# Fitting a minibinder to a CesT family chaperone

A methionine projects from a helix of the target, and side chains from both the sheet and the helix of the starting binder gather around it. The target is a CesT family type III secretion system chaperone from Pectobacterium actinidiae, and the minibinder has 63 residues.

Target sequence: MPSLTPLQTSLNGWLQQQVNAAMPPDVATGVQFAFNEQQIMLKLPERQDTLFVFMPLTTVDFECDSDLLTLGMMLNIEPGLMCGAAIGLDAPNRTLVLTAHQAMLSFNERELVSWLTNTVHLGVRIRDEFALAIAGRKPFTGATSRALAKRMRFDPFYSL

Starting binder: MRVIKIKYDDKTIVLLTTDSGNKVLLTKFEDFISFRALSNLEFTKEDKKEISQVLKELVKEDQ

Predicted starting complex, target first:
């Protein structure tokens, strides 16, 4: 019978306070919840000490939104902005998603909350830039995308 | 365009070289596709269409 690690137990306990659901959370399979008014998913895959967070950015249409897809690809190579986070695609839902990871050997609520706060802040900034791009409905060029990435430059402490 | 596709373990890895010579790496694992540009950041209009088509095909493979 598999047993929960201390980290899994602590994370599930913390998540129980966040989701207020009838079913107990299982961080190994992923738990969706609202954090700072944003819907995110937190996951700790089995036999790992690395947490993953996923935050939806925008749905995409492959025929109409090639600009958003390629912007995501270009942002992913900007380490000063992304700081280890990355944009990917949730394929069944056709949704661009911000992903991030954080090593955590033992549960530390302050570190968890700080990491989630910084990740959600980045995700909101990217989502706002995508929303502006959609409203403008202009094709992006590589030069335009580099200028956007520079404007969104991410310092290590999330420029406040 | 040129497409090199490799299936390894539970991943599908795609290296796309567009007609203009831009390179993109796509990796599908389960329901998630990661991607990044590998070379020139100046995607032409045609590059964007090529990339979108390859991504669309990659999404369809296991549905």
């Amino acid at each position: 019978m598999p047993s929960l690690t201390p980290l899994q137990t602590s994370l599930n306990g913390w998540l129980q306070q966040q989701v207020n659901a009838a079913m107990p959370p299982d961080v190994a399979t992923g738990v969706q919840f609202a954090f700072n008014e944003q819907q995110i998913m937190l996951k700790l895959p089995e036999r790992q000490d690395t947490l993953f967070v996923f935050m939806p950015l925008t749905t995409v249409d492959f025929e109409c939104d090639s600009d958003l897809l390629t912007l995501g690809m270009m942002l992913n190579i900007e380490p000063g902005l992304m700081c280890g986070a990355a944009i990917g695609l949730d394929a069944p839902n056709r949704t661009l998603v911000l992903t991030a990871h954080q090593a955590m050997l033992s549960f530390n609520e302050r570190e968890l909350v700080s990491w989630l706060t910084n990740t959600v802040h980045l995700g909101v900034r990217i989502r706002d830039e995508f929303a502006l791009a959609i409203a403008g409905r202009k094709p992006f060029t590589g030069a335009t995308s580099r200028a956007l990435a520079k404007r969104m430059r991410f310092d290590p402490f999330y420029s406040l | 365009m040129r497409v090199i596709k490799i299936k390894y373990d539970d991943k599908t890895i795609v290296l796309l070289t567009t007609d203009s010579g831009n390179k993109v790496l796509l990796t599908k694992f389960e329901d998630f596709i990661s991607f990044r540009a590998l070379s020139n950041l100046e995607f032409t209009k045609e590059d964007k269409k090529e990339i979108s088509q390859v991504l669309k095909e990659l999404v369809k493979e296991d549905q």

All structures here are computed, and every effect on binding is a judgment of a modelled interface, not a measurement.

That methionine is target M73. The binder's fourth strand runs along the target's sheet, making backbone hydrogen bonds to L89 and A91. The binder's helix lies against target F62, L69 and T70. Each mutant is built from the running best, initially the starting binder, and compared with it.

## F32N and K48N

Given F32N and K48N, the model would expect greatly diminished binding. Binder F32 packs against target G88, L89, V97 and T99. Binder K48 forms a salt bridge with target D67, rests on T70 and hydrogen-bonds to the F140 backbone. The asparagines remove both an aromatic ring and a charge, and the mutant cannot be placed reliably. Either swap could be responsible.

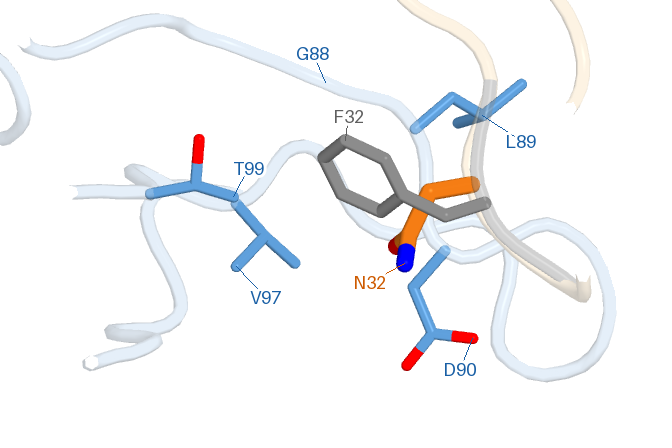
F32N near target G88, L89, V97 and T99, with the old side chain gray, the new one orange and target residues blue. The close-ups each come from a single predicted structure, whose polar contacts are dashed; a bond that most other predictions lack is treated as absent in the text.

## D31N and F43Y

D31N with F43Y — predicted call: much worse. Binder D31 hydrogen-bonds backbone to backbone with target A91 and touches P92, while binder F43 lies on target T70 and M74. Both swaps look conservative, one removing a charge and the other adding a hydroxyl, yet the modelled complex becomes uncertain. The old contacts do not reveal why.

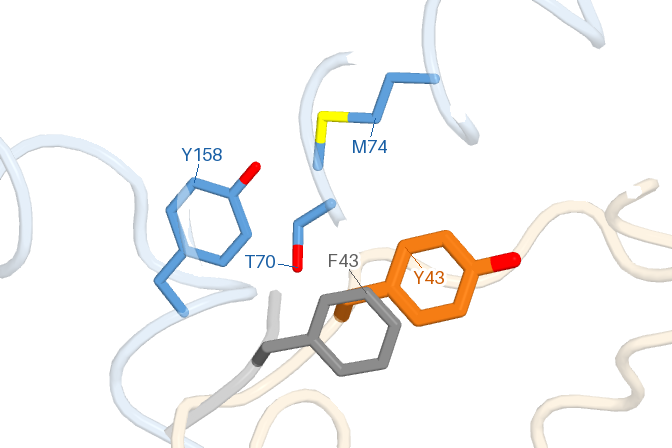
F43Y beside target T70, M74 and Y158.

## D31Y and K48R

On this prediction, D31Y with K48R would make binding far weaker. Tyrosine brings bulk to the binder loop beside target A91 and P92. Arginine keeps the positive charge facing target D67 but has a broader tip than lysine. No dependable arrangement emerges, and the two effects cannot be separated.

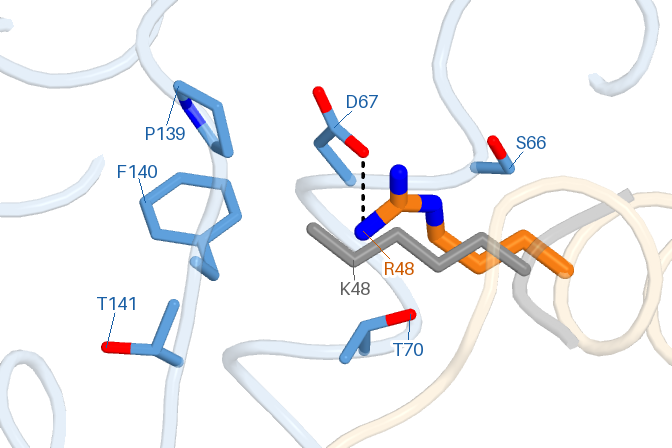
K48R among target S66, D67, T70 and F140.

## V24T and F43L

Once V24T and F43L are considered, binding is expected to fall sharply relative to the running best. Binder V24 touches target M73, and threonine puts a hydroxyl into that nonpolar contact. Leucine offers target T70 and M74 less surface than binder F43 does. Either change might undermine the packing, and the mutant's position is left unresolved.

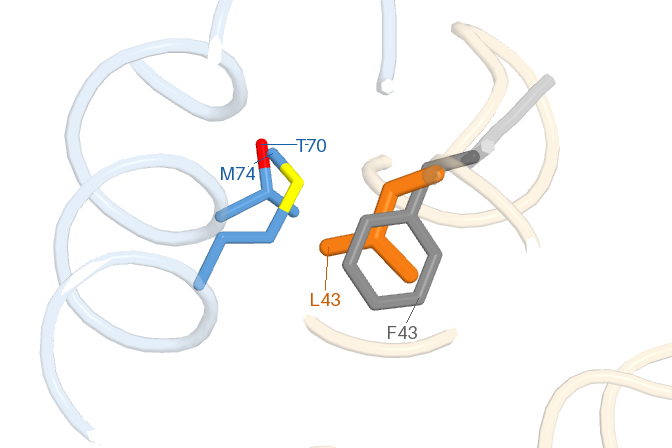
F43L near target T70 and M74, with the mutant laid onto the earlier design's pose.

## F32H and R36Y

After F32H and R36Y, the binder is predicted to hold the target much more loosely than the running best does. Histidine puts a polar ring where binder F32 covers target G88 and V97. Binder R36 only grazes target M73, N76 and I77. That makes position 32 the likelier culprit, but without a trustworthy model of the complex this is only an inference.

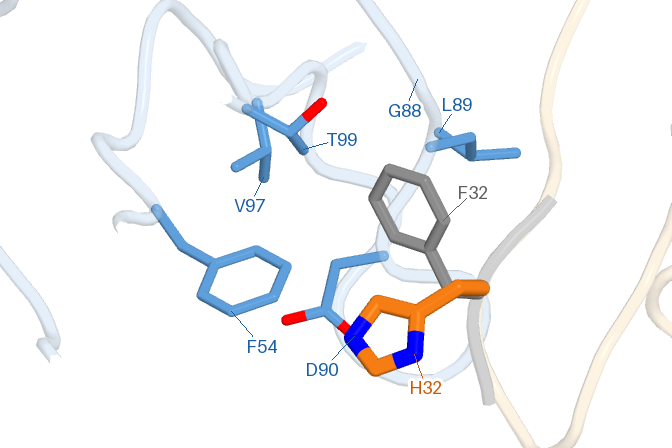
F32H over target G88, L89, V97 and T99, superimposed on the earlier pose.

## K48R and L55Y

What K48R with L55Y does to predicted binding is reduce it severely. Binder L55 nestles against target F62 and L69, where a larger, more polar tyrosine may not fit. The binder again finds no settled position. Both mutants carrying K48R fare badly, which casts suspicion on arginine without isolating it.

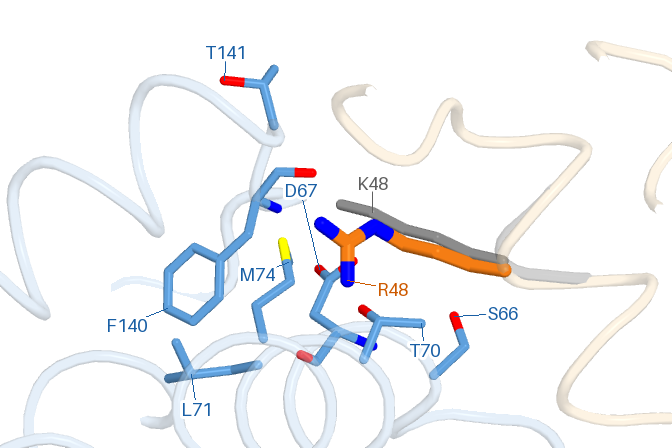
K48R near target S66, D67 and T70, overlaid on the earlier pose.

## I33N and Q63Y

Given I33N and Q63Y, the model would expect heavily diminished binding. Binder I33 pairs its backbone with target L89 and packs against L89 and A91, whereas binder Q63 makes no lasting contact. Asparagine is polar and less suited to strands than isoleucine, so I33N plausibly explains the uncertain complex, though it is not tested alone.

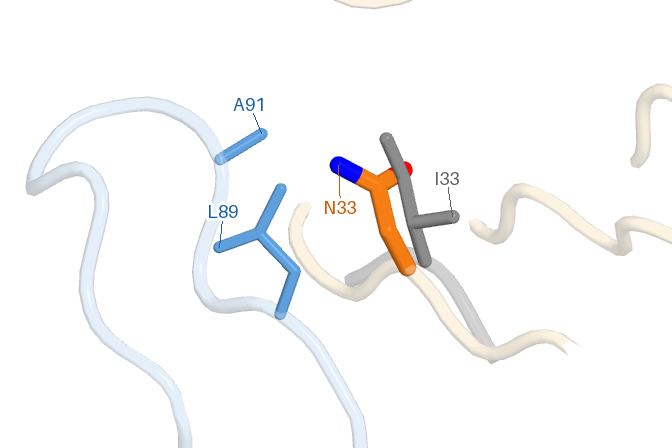
I33N beside target L89 and A91, shown in the earlier pose.

## K48Y

K48Y — predicted call: far worse. This lone swap is enough to leave the binder without a credible placement. Lysine's slim, flexible chain can lie on target T70 while its amine reaches D67 and the F140 backbone. Since mutants with asparagine or arginine here also fare poorly, shape may matter as well as charge.

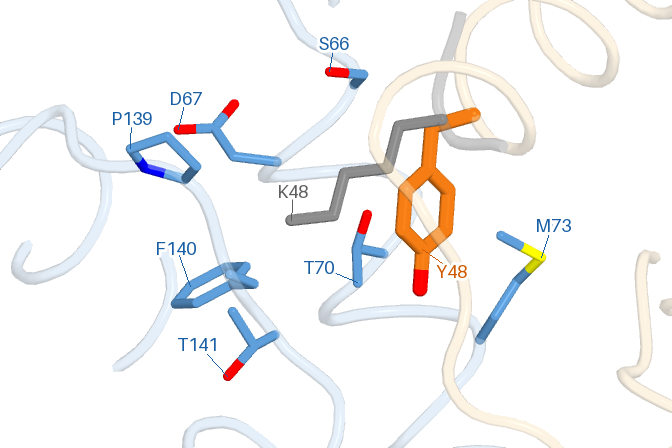
K48Y among target S66, D67, T70 and F140.

## N40R

On this prediction, N40R would make binding stronger. Binder N40, in a loop, has no consistent contact. The longer arginine packs on target I77, hydrogen-bonds to its backbone and forms a salt bridge with E78, so reach and charge probably both help.

Elsewhere, binder K48 and S52 gain contact with target S66, and binder L55 with target M73, while binder E42 leaves target G142. This mutant becomes the running best.

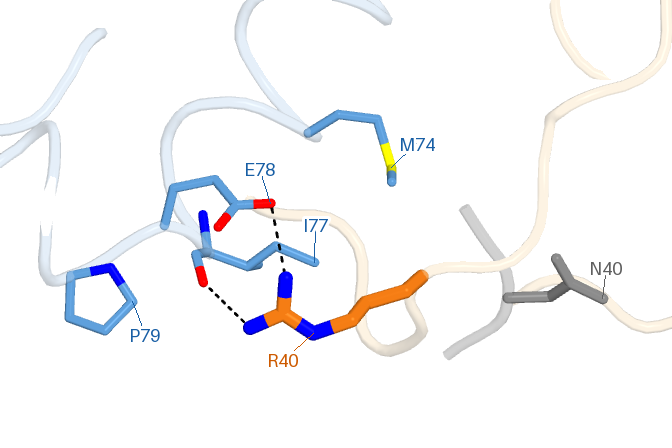
N40R near target I77 and E78, with the old binder laid onto the new pose.

## K56V

Once K56V is considered, binding is expected to drop far below that of the running best. Valine still touches target F62 but cannot keep lysine's salt bridge with E63. Binder K48 and I51 also lose target T70, and binder R40 loses its hydrogen bond to target I77. These distant losses suggest a shifted helix, perhaps because valine's branched side chain suits helices poorly.

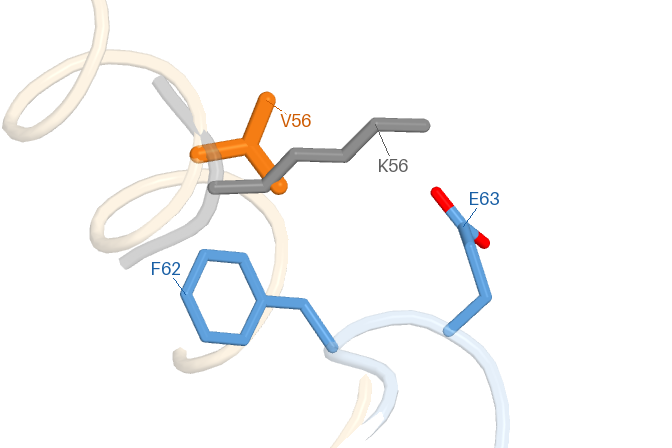
K56V beside target F62 and E63.

## F43T

After F43T, the binder's predicted hold on the target is much looser than the running best's. A small, polar threonine replaces the ring covering target T70 and M74, and the model cannot seat the binder with any certainty. Alongside the tyrosine and leucine mutants, this suggests that the patch prefers a large, wholly nonpolar ring.

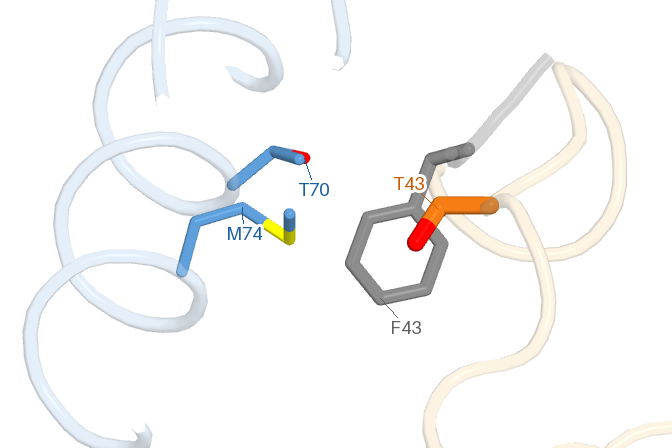
F43T beside target T70 and M74.

## F32V

What F32V does to predicted binding is cut it drastically. In the running best, binder F32 packs on target G88, L89 and T99. Glycine has no side chain, so a partner must reach further to touch it. Valine is nonpolar but may be too short, and no convincing complex forms in the model.

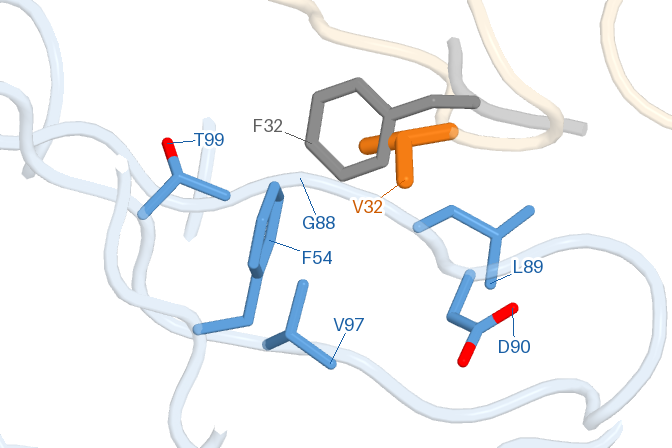
F32V facing target G88, L89 and T99.

## F32L and V59A

Given F32L and V59A, the model would expect improved binding. Binder L32 keeps target G88 and T99 but gives up L89, which binder F35 now touches. Binder A59 keeps target F62 while losing valine's contacts with A91 and R94.

Leucine reaches further than valine, so position 32 seems to need nonpolar length more than a ring. Smaller side chains may let the binder settle more comfortably, but the contacts do not clearly explain the gain, and neither swap can take sole credit. Both join N40R in the running best.

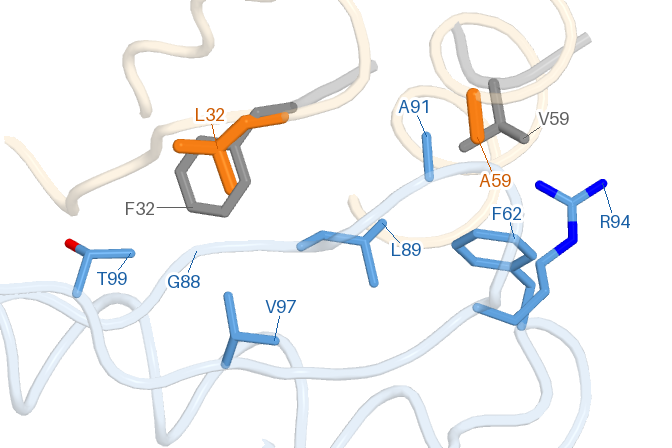
F32L and V59A with target F62, G88, L89, A91, R94 and T99.

## F35R and A37V

F35R with A37V — predicted call: much worse. Binder F35 fills a pocket lined by target G72, M73, I87, G88, L89 and L96. Binder A37 sits against target M73, sharing a backbone hydrogen bond. Arginine would bury a charge, and valine could crowd the methionine. Either might explain why the binding geometry is no longer well defined.

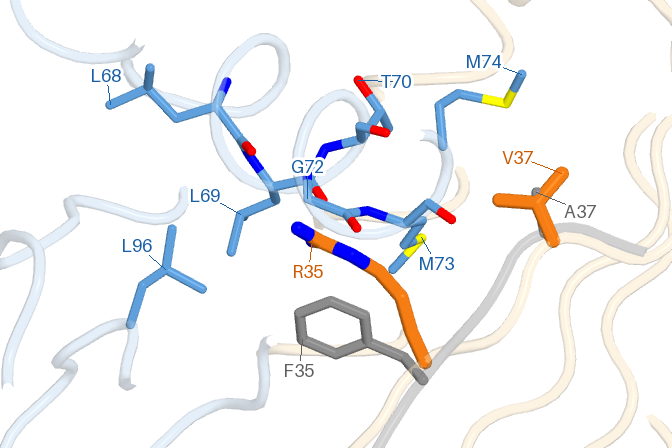
F35R and A37V near target G72, M73 and L96, superimposed on the earlier pose.

## F35L and L55F

On this prediction, F35L with L55F would make binding far weaker. Together the swaps move a ring from the binder's strand to its helix. Leucine may underfill the pocket at target G72 and I87, while phenylalanine may overfill the space by F62, L69 and M73. Composition is unchanged, yet the model offers no reliable fit.

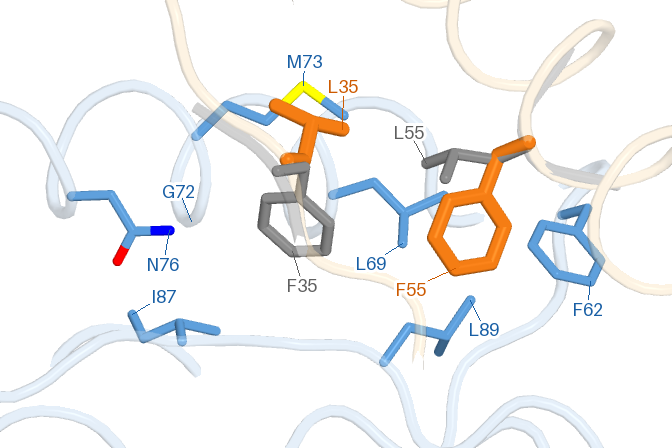
F35L and L55F among target F62, L69, G72, M73 and I87, overlaid on the earlier pose.

## L32A and A37Y

Once L32A and A37Y are considered, binding is expected to decrease steeply relative to the running best. Alanine is probably too short to reach target G88 and T99 as leucine does, and tyrosine adds bulk right against target M73. The binder's placement becomes doubtful, and either swap could account for it.

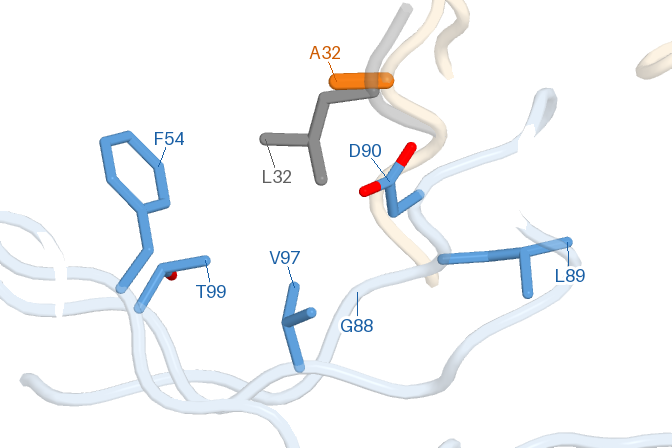
L32A facing target G88, L89 and T99, shown in the earlier pose.

## I51H

After I51H, the binder is predicted to hold on about as tightly as the running best does. Histidine keeps isoleucine's contact with target M73 and trades T70 for L69. Binder F43 gains M73, while binder L55 loses it, binder A37 loses its hydrogen bond to it, and binder K48 stops packing on target D67. These changes appear to balance, and the swap is not kept.

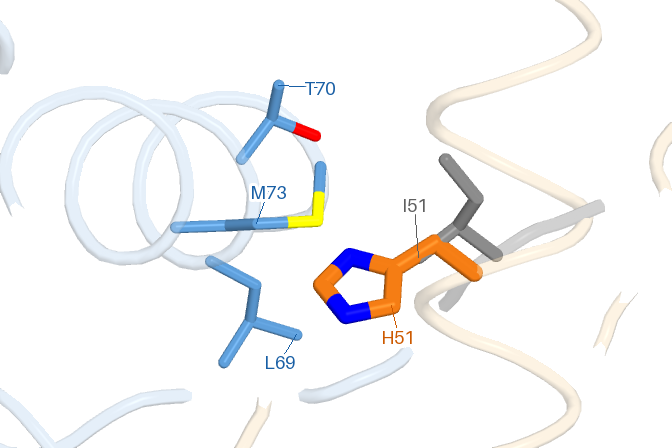
I51H beside target L69, T70 and M73.

## R36N and K60D

What R36N with K60D does to predicted binding is improve it. Binder R36 merely brushes target M73, N76 and I77, and asparagine makes no sustained contact. Binder K60 skims target R94, a like charge, whereas aspartate forms a salt bridge with it.

That reversal is an appealing explanation, though R36N may contribute. The gain comes despite lost contacts between binder F35, A37 and K48 and target L89, M73 and D67, respectively. Both swaps enter the running best.

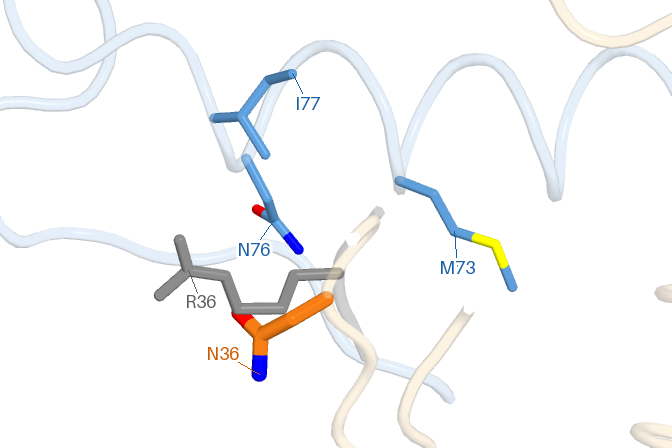
R36N near target M73, N76 and I77.

## F35N

Given F35N, the model would expect greatly diminished binding. Asparagine could in principle keep the backbone hydrogen bond to target N76, but it cannot replace the ring's packing on G72, M73, I87, G88 and L96. The binder no longer docks convincingly. As the arginine and leucine mutants also suggest, this pocket seems to need a broad, nonpolar side chain.

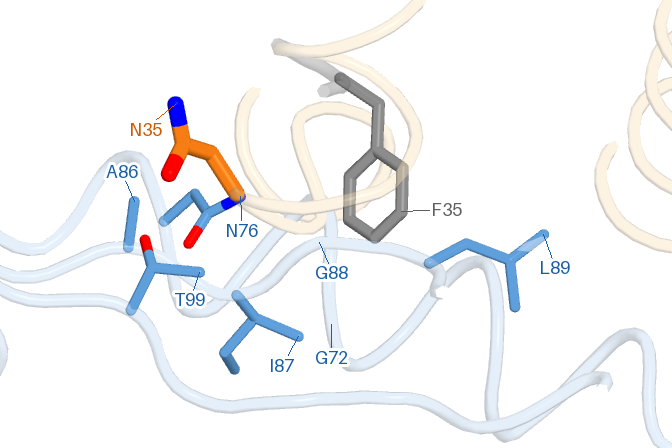
F35N near target G72, N76, I87 and G88, superimposed on the earlier pose.

## The final design

The best design overall carries F32L, R36N, N40R, V59A and K60D. Its interface is modelled with confidence, and its predicted binding is far better than the starting binder's.

Final binder: MRVIKIKYDDKTIVLLTTDSGNKVLLTKFEDLISFNALSRLEFTKEDKKEISQVLKELADEDQ

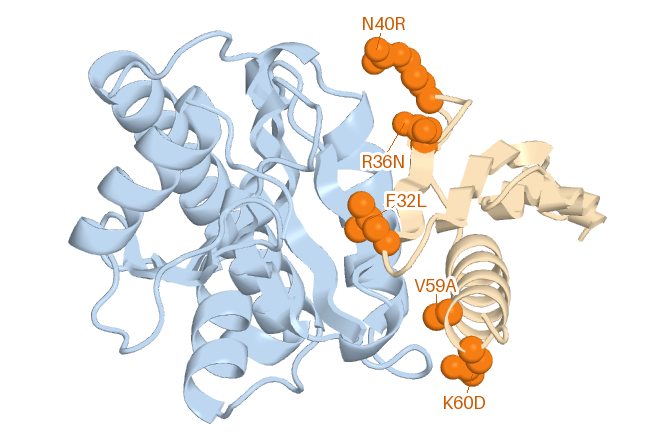
The whole final complex, with the target pale blue, the binder pale orange and side chains that differ from the start as orange spheres.

## What this target wants from a binder

The predictions favor a binder strand paired with target L89 and A91 through D31 and I33. Along it, they favor a long nonpolar side chain at binder position 32, leucine in the best design, and phenylalanine at 35 to fill the pocket by target G72 and I87. Binder F43 covers target T70 and M74, while binder V24, I51 and L55 surround target M73. Position 51 also accepts histidine, and alanine serves at 59, against target F62 and A91.

Around this core, the predictions favor lysine at binder positions 48 and 56, arginine at 40, and aspartate at 60 opposite target R94, the last seen only together with R36N. The salt bridges once made by binder R40, K48 and K56 are not steady features of the final model, so charge pairing alone may not explain those preferences.

The clearest swaps to avoid, each predicted to be very costly by itself, are F32V, F35N, F43T, K48Y and K56V. Paired swaps add more tentative warnings against polar side chains at binder positions 32 and 33 and extra bulk at 37 and 55.